The target was hemicentin-2-like from Anguilla, possibly a single domain of the protein.

Target sequence: MYTGERVTLSCGFGGDPAGWEYLWYKDPLRHDVPNTDSSRTDGSSFTISSAALAHSGEYRCRAARGRKPFYSDYSDPLTLRMSVLPQTYLFVQSGLTDVFPTETVTLRCVIQGSSTEWKYKWYRDGRELPVDKANSSSVNGDTYTILSADQSHAGLYTCRGELTRRASVHSLIGSSAALTIRALPQAVVSLDEGWMGVFITKGTLAMRCELQETERKSH

Starting binder sequence: QSAMERLERRFMEFERNLMKAYAAVVERNGGDDEAVYEFYQKLMRIFEEQYAEYERERRELLRRQ

Structure prediction before any mutation:
């Protein structure tokens, strides 16, 4: 169980609950689980609305009936262990963060702690990324690959773990990476003076030769 | 070669990115050596994978020459 989760414990005999009042105990038979903003007893249930590390411990319940109450036996203990949410760290595995169009970019997501229970979600500028062929992108476990980068891929990337058993549980984000897409260098062919006028109205090879000869003669 | 030079830059920048991730974990976790060490082991596995890919690409480029 992770901090911030809602936890509900139930107490019961497998019989009819009518007429029984349920009492909750934390850590060696201490009746100290009162209703608060973060925890509440309601019938046979004890709910922690937002779990914290302090909620870790052994829990037991028993039932009571009557004014000088008859008590049931205590339940078996339930150990509740609260853990802090792990963080995910994203980095550019292909290396360069400033790439040319058509280049391949590979992002890697690494979660701190056990990796076997997490499924990864990917985001660009806070929006969840699609995984389809139209975007030249794919997800393979903890890797997100952009096969052919273009301007639509520029942005701030993050990843987040989603717990396989409980999709509502998400990791914290530990790092991000910005990707920029460079303009391709443009080759420039130039002639001394007259480039635009002659090029537009005359044949390419012959006019290039004429322009080059004219410029060389003037120098 | 331009292709070989680009391959070497890619791998060097990957190493930098890996070291940045490690440094971020060390900074955040302070004195929790066990958690830092476990993360380091994950990064070393990723390094080994990427190094194998880099070596394969390097050999392919040299074969074409």
């Amino acid at each position: 169980m992770y901090t911030g989760e809602r936890v509900t414990l139930s107490c019961g005999f497998g019989g009819d609950p009518a007429g029984w009042e349920y009492l909750w105990y934390k850590d060696p038979l201490r009746h100290d689980v009162p209703n608060t903003d973060s925890s509440r007893t309601d019938g046979s249930s004890f709910t922690i609305s937002s779990a914290a590390l302090a909620h870790s411990g052994e829990y037991r319940c028993r039932a009571a009936r009557g004014r000088k109450p008859f008590y049931s036996d205590y339940s078996d203990p339930l150990t509740l262990r609260m853990s802090v949410l792990p963080q995910t760290y994203l980095f550019v595995q292909s290396g360069l963060t400033d790439v040319f169009p058509t280049e391949t970019v590979t992002l890697r997501c690494v979660i701190q702690g056990s990796s076997t229970e997490w499924k990864y979600k990917w985001y660009r500028d806070g929006r969840e990324l699609p995984v389809d062929k139209a975007n030249s992108s794919s997800v393979n476990g903890d890797t997100y690959t952009i096969l052919s980068a273009d301007q639509s891929h520029a942005g701030l990337y993050t990843c987040r773990g989603e717990l396989t058993r409980r999709a509502s549980v998400h990791s914290l984000i530990g790092s991000s990476a910005a990707l920029t897409i460079r303009a391709l260098p443009q080759a420039v062919v130039s002639l001394d003076e007259g480039w635009m006028g002659v090029f537009i109205t005359k044949g390419t090879l012959a006019m290039r030769c004429e322009l080059q000869e004219t410029e060389r003669k003037s120098h | 070669q331009s292709a070989m030079e680009r391959l070497e830059r890619r791998f060097m920048e990957f190493e930098r990115n890996l070291m940045k991730a490690y440094a971020a974990v060390v900074e955040r976790n302070g004195g929790d050596d066990e958690a830092v060490y476990e993360f380091y082991q994950k990064l070393m596995r990723i390094f080994e994978e990427q190094y194998a890919e880099y070596e394969r690409e390097r050999r392919e480029l040299l074969r074409r020459q």

All structures and binding outcomes were computed, and none was measured.

## Candidate 1: F14Q/K42S

Introducing F14Q/K42S into the binder was predicted to lower binding sharply. Binder F14 had rested against target F91 and Q93, while K42 lay on target V110 and hydrogen-bonded to the backbone of I111 and G113. The variant could not be placed reliably on the target. Both helices probably lost an anchor, although the two effects were not separable.

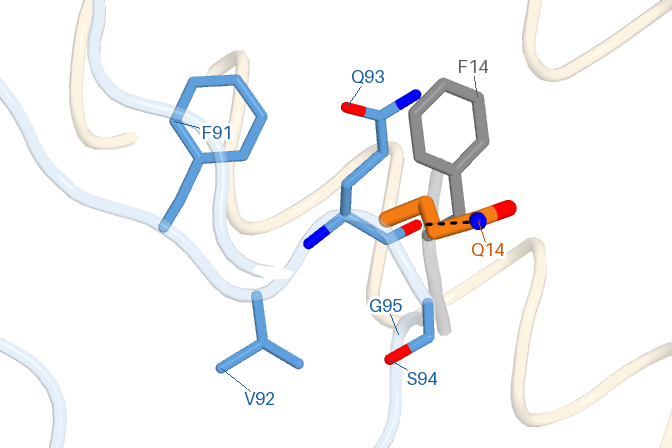
F14Q is shown near target F91 and Q93, with the old side chain gray, the new one orange and target residues blue. Each close-up shows one of several predicted models, with close polar atoms joined by dashes; some don't hold up in repeat predictions, and the text doesn't count them.

## Candidate 2: A35N/F39R

A35N/F39R greatly weakened predicted binding. In the second helix, binder A35 had no consistent target contact, whereas F39 packed against target Y89, V110 and Q112. No dependable complex emerged. A charged arginine plausibly suited this largely nonpolar patch poorly, but N35 may also have contributed.

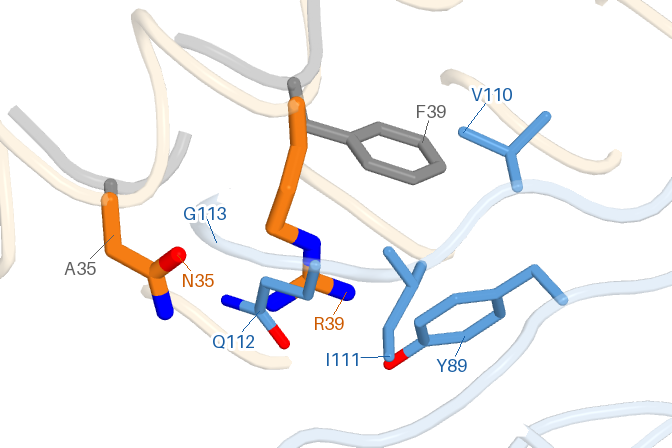
A35N/F39R is overlaid on the parent's pose near target Y89, V110 and Q112.

## Candidate 3: A21R

The A21R variant was predicted to be a severely impaired binder. Binder A21, in the first helix, had only grazed target F91, and with arginine the binding mode became uncertain. The small methyl group probably occupied a space that could not accept a long, charged side chain.

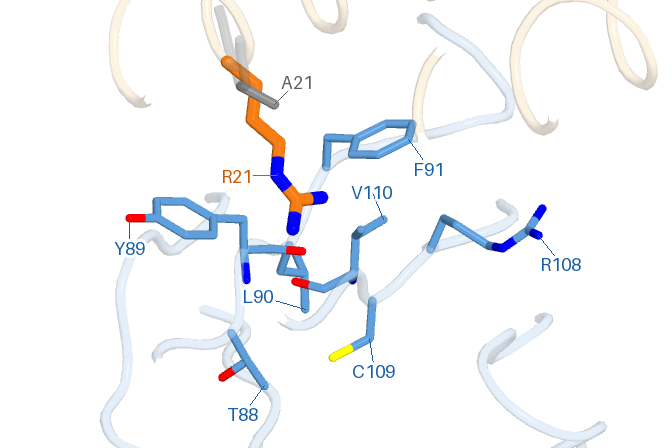
A21R is overlaid on the parent's pose near target Y89, F91 and V110.

## Candidate 4: R28A

Between R28A and the parent, the predicted advantage went to the variant. Binder R28 had packed against and hydrogen-bonded to target Q87, whereas alanine made only light contact with Q87 and Y89. That bond was therefore dispensable in the model, perhaps because it did not repay the cost of immobilizing a flexible arginine. The variant became the parent.

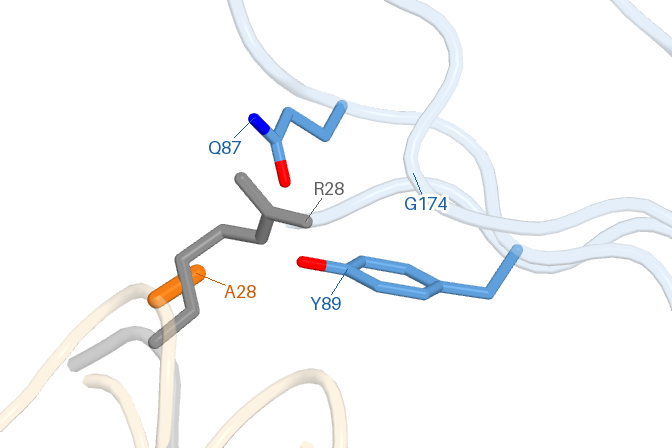
R28A is shown near target Q87 and Y89.

## Candidate 5: R10Q/F47Y

The modeled complex suggested that R10Q/F47Y tightened binding. Binder position 10 lay against target L96 before and after, and neither residue at position 47 contacted the target consistently. Binder K42 lost a hydrogen bond to target S115. These contacts did not explain the gain, and both changes were carried forward.

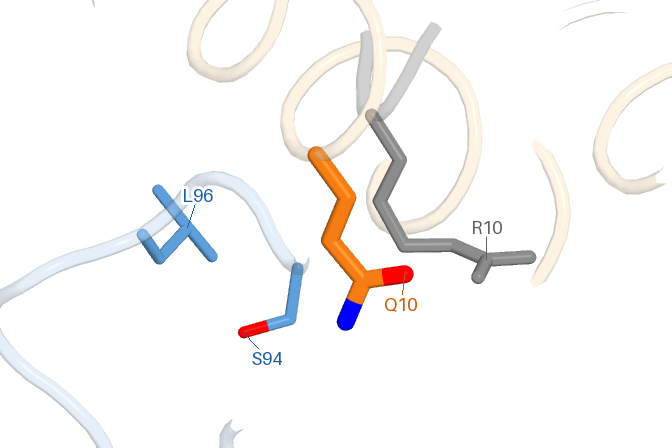
R10Q is shown near target S94 and L96.

## Candidate 6: A28M/K42F

Introducing A28M/K42F was expected to reduce binding substantially. Binder M28 packed against target Q87. F42 retained the contact with target V110 but could not reproduce lysine's hydrogen bonds to the I111 and G113 backbone. Binder N17 also lost its packing on target F91, and F39 its packing on Y89 and Q112. The missing bonds offered a plausible cause, though M28 was not tested alone.

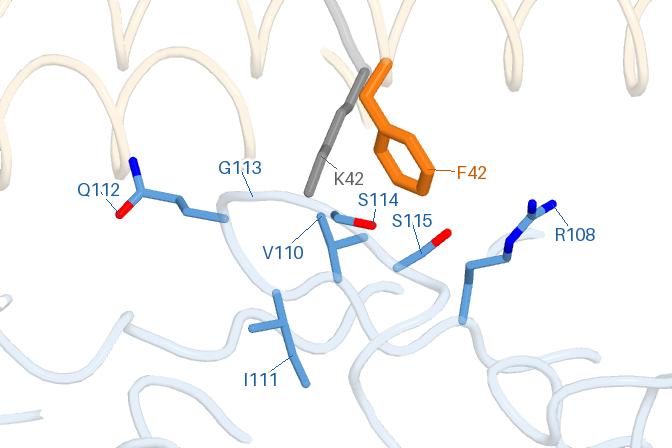
K42F is shown near target V110, I111 and G113.

## Candidate 7: F14M/K42A

F14M/K42A markedly weakened modeled binding. Methionine replaced the binder's ring against target F91 and Q93 with a flexible chain, while alanine removed both the reach to V110 and the amine that bonded to the target backbone. No reliable placement was obtained. As in candidate 1, either loss could have been responsible.

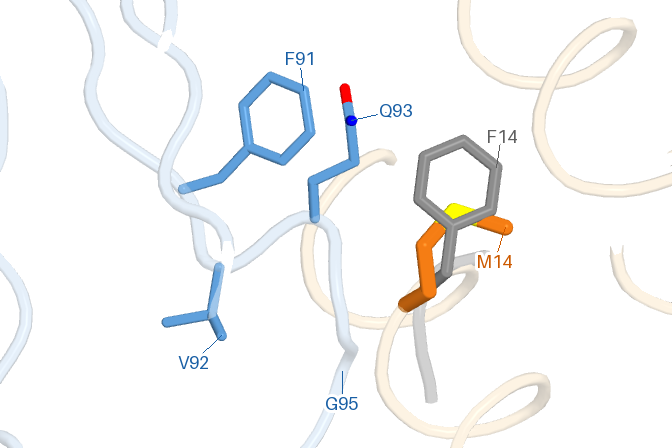
F14M is shown near target F91 and Q93.

## Candidate 8: N29L

N29L was predicted to give a much poorer binder. The amide of binder N29 had hydrogen-bonded to target Q112, against which leucine could only pack. Binder F39 also lost contact with Q112, and new packing between binder Q50 and target Q93 did not compensate. The hydrogen bond may have held Q112 in position for F39.

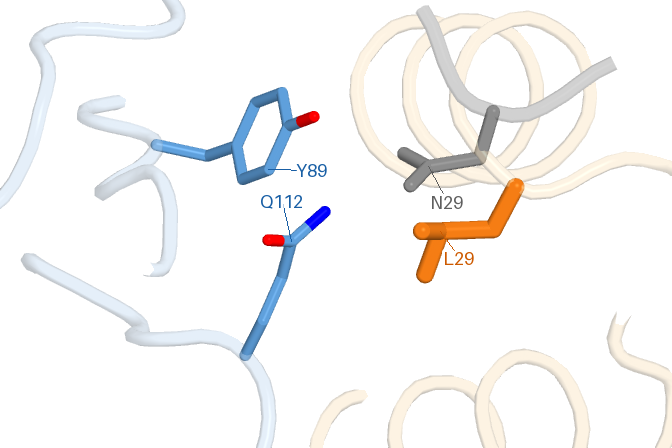
N29L is shown near target Y89 and Q112.

## Candidate 9: Q10R/L43I

Against Q10R/L43I, the parent held a large predicted advantage. The restored binder R10 still lay on target L96. Binder L43 had lightly touched target F91 and V110, but isoleucine made no consistent contact, and F39 lost its packing on target Q112. Branching nearer the backbone may have altered the fit of the second helix, although the reversion at position 10 could have shared the cost.

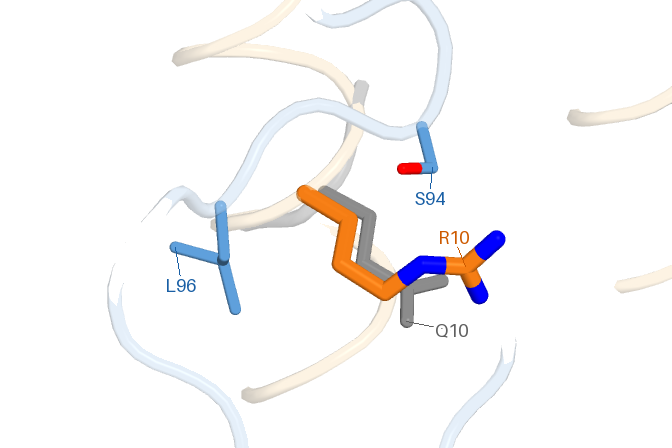
Q10R is shown near target S94 and L96.

## Candidate 10: L43A

The model indicated that L43A loosened binding. Alanine lost the light contacts of binder L43 with target F91 and V110, and binder F39 again separated from target Q112. With both replacements showing this pattern, leucine's particular shape appeared to support the neighboring packing.

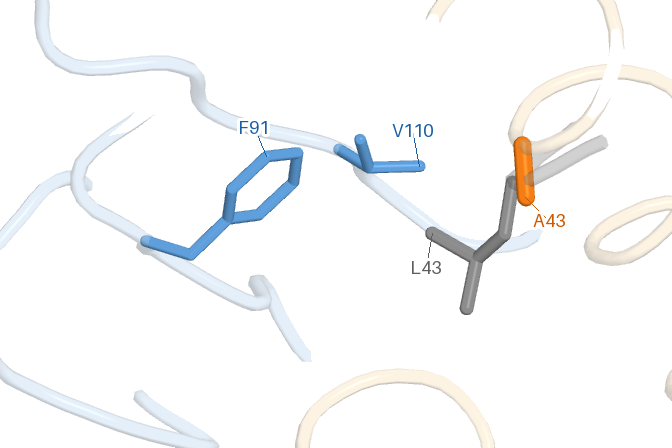
L43A is shown near target F91 and V110.

## Candidate 11: F14Y

Introducing F14Y was predicted to lower binding steeply. Binder F14 had fitted against target F91 and Q93, yet one added hydroxyl left the complex without a well-defined arrangement. The site probably lacked room or a hydrogen-bonding partner for that group. This single change showed that position 14 was sensitive even with K42 intact.

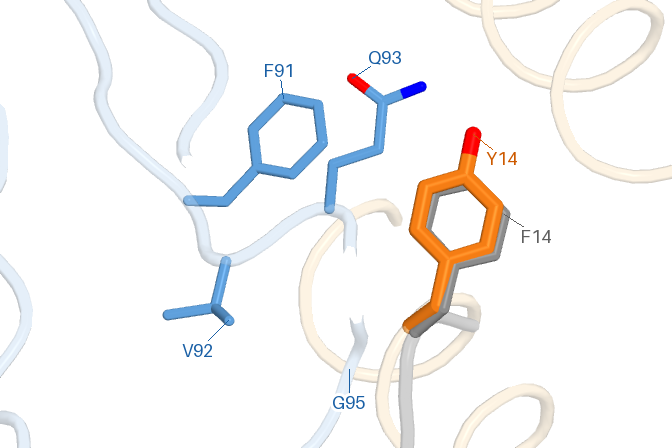
F14Y is shown near target F91 and Q93.

## Candidate 12: Q10M/V25A

Q10M/V25A strengthened predicted binding. Binder M10 kept the contact with target L96, A25 kept that with Y89, and L43 now packed fully against target V110. Methionine offers leucine a nonpolar partner, and the smaller alanine may have let the helices settle closer to the target, but neither effect was isolated. This variant became the parent.

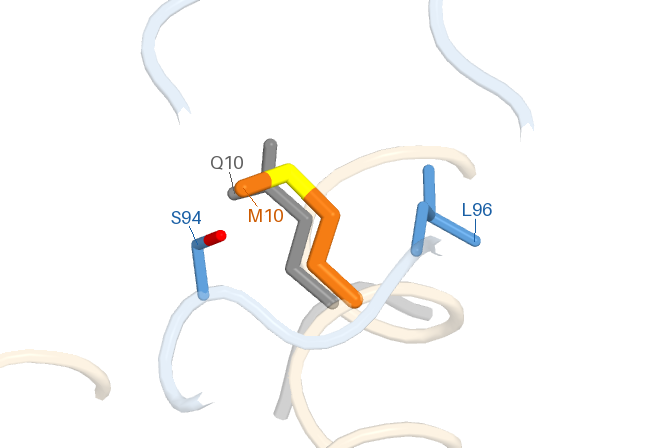
Q10M is shown near target S94 and L96.

## Candidate 13: R6Q/L18M

The R6Q/L18M variant was an impaired binder by prediction. Binder R6 had lain across target L96 and F100 and formed a salt bridge with E103, whereas the shorter, neutral glutamine only brushed L96 and E103. Binder M18 preserved the contact with target F91, and L43 shifted its packing from V110 to F91. Losing arginine's reach and charge was a likely cause, with M18 a possible contributor.

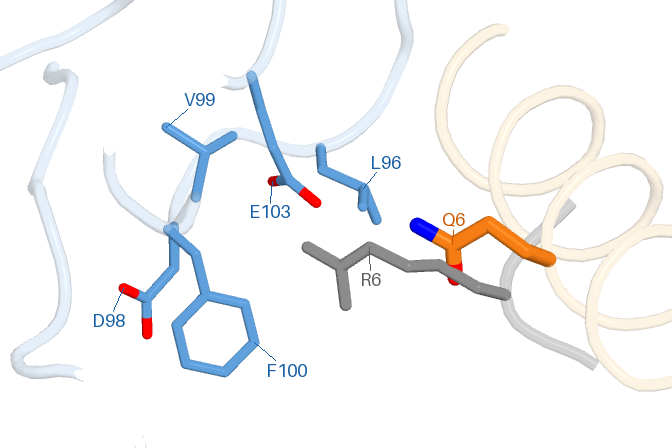
R6Q is shown near target L96, F100 and E103.

## Candidate 14: R6Y/I46S

The computed comparison with R6Y/I46S strongly favored the parent. Binder Y6 kept target L96 and hydrogen-bonded to E103, but lost F100 and the salt bridge. Binder I46 had packed against target F91 and R108, whereas S46 hydrogen-bonded to R108 and, through backbone, to Q93. Binder F14 and N17 lost their packing on F91, although L43 gained it. The new polar bonds apparently could not replace the lost packing and charge pairing.

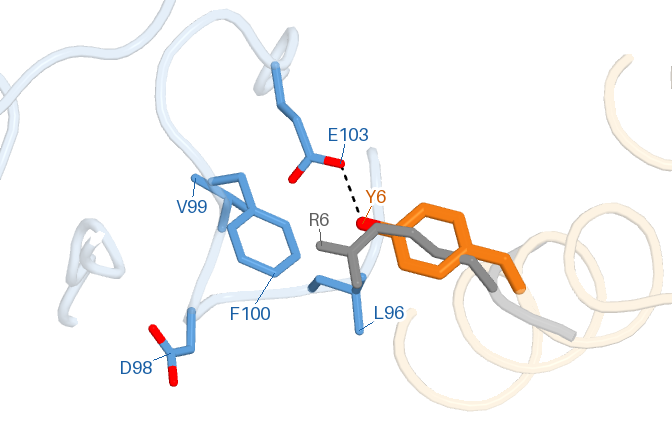
R6Y is shown near target L96, F100 and E103.

## Candidate 15: M10K/E49D

The modeled complex suggested that M10K/E49D left binding essentially unchanged. Binder K10 still lay against target L96, presumably through its aliphatic stem. Binder E49, initially salt-bridged to target R108, only grazed it in this parent, so the shorter aspartate had little contact to lose. The parent was retained.

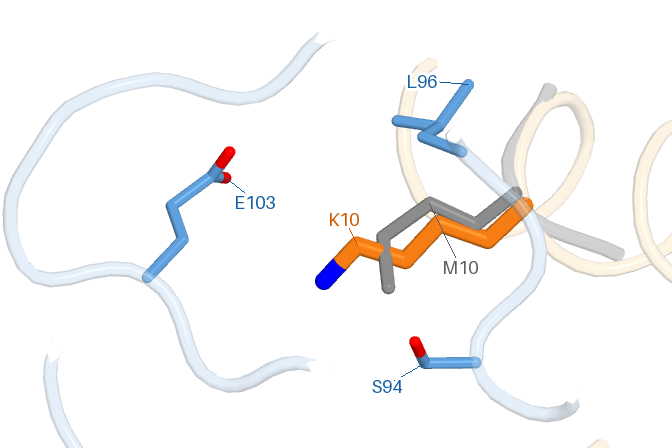
M10K is shown near target S94, L96 and E103.

## Candidate 16: R9L/E49L

Introducing R9L/E49L was predicted to lower binding. Binder R9 had sat near the like-charged target R182, and leucine removed that pairing while adding contact with target L96. Binder L49 lost the marginal contact with target R108. The contacts did not account for the decline, though two additional surface leucines may have been unfavorable in themselves.

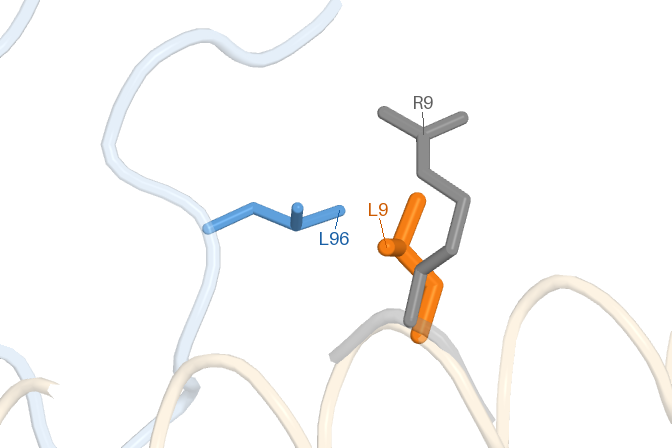
R9L is shown near target L96.

## Final design

Candidate 12 was the best overall, carrying R10M/V25A/R28A/F47Y relative to the start. Its predicted binding was far better than that of the starting design, and its interface was modeled with confidence.

Final binder sequence: QSAMERLERMFMEFERNLMKAYAAAVEANGGDDEAVYEFYQKLMRIYEEQYAEYERERRELLRRQ

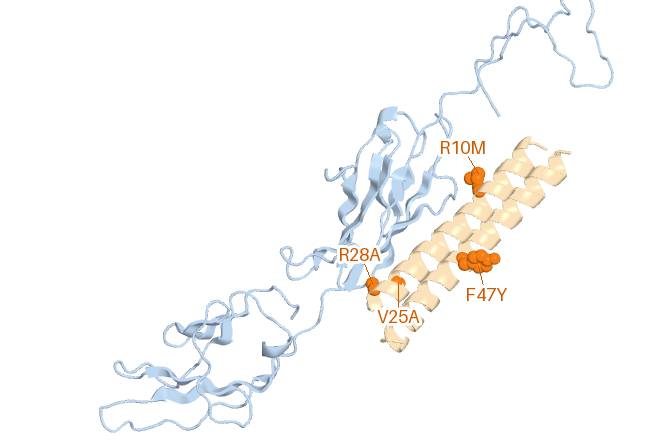
The final complex is shown with the target pale blue, the binder pale orange and side chains differing from the start as orange spheres.

## What the predictions favored

The predictions favored close nonpolar packing over target Y89, F91 and V110, supplied by binder F14, L18, F39, L43 and I46 together with alanines at 24 and 25. Single changes supported phenylalanine over tyrosine at 14, leucine over alanine at 43, and alanine over arginine at both 21 and 28.

Specific polar contacts bordered this surface. Binder N29 was best kept as a hydrogen-bonding partner for target Q112. Binder R6, paired with target E103, and K42, bonded to the I111 and G113 backbone, also appeared worth keeping, although that evidence, like that for F39 and I46, came only from double changes. Binder N17 bonded to the backbone of target V92 and G95, and Q50 to Q93, but neither was varied.

Binder position 10 was more permissive, with each long side chain tried reaching target L96. The predictions argued against bulky or polar groups in the packed center, and against trading the bonds at Q112 or the nearby target backbone for hydrophobic contact alone.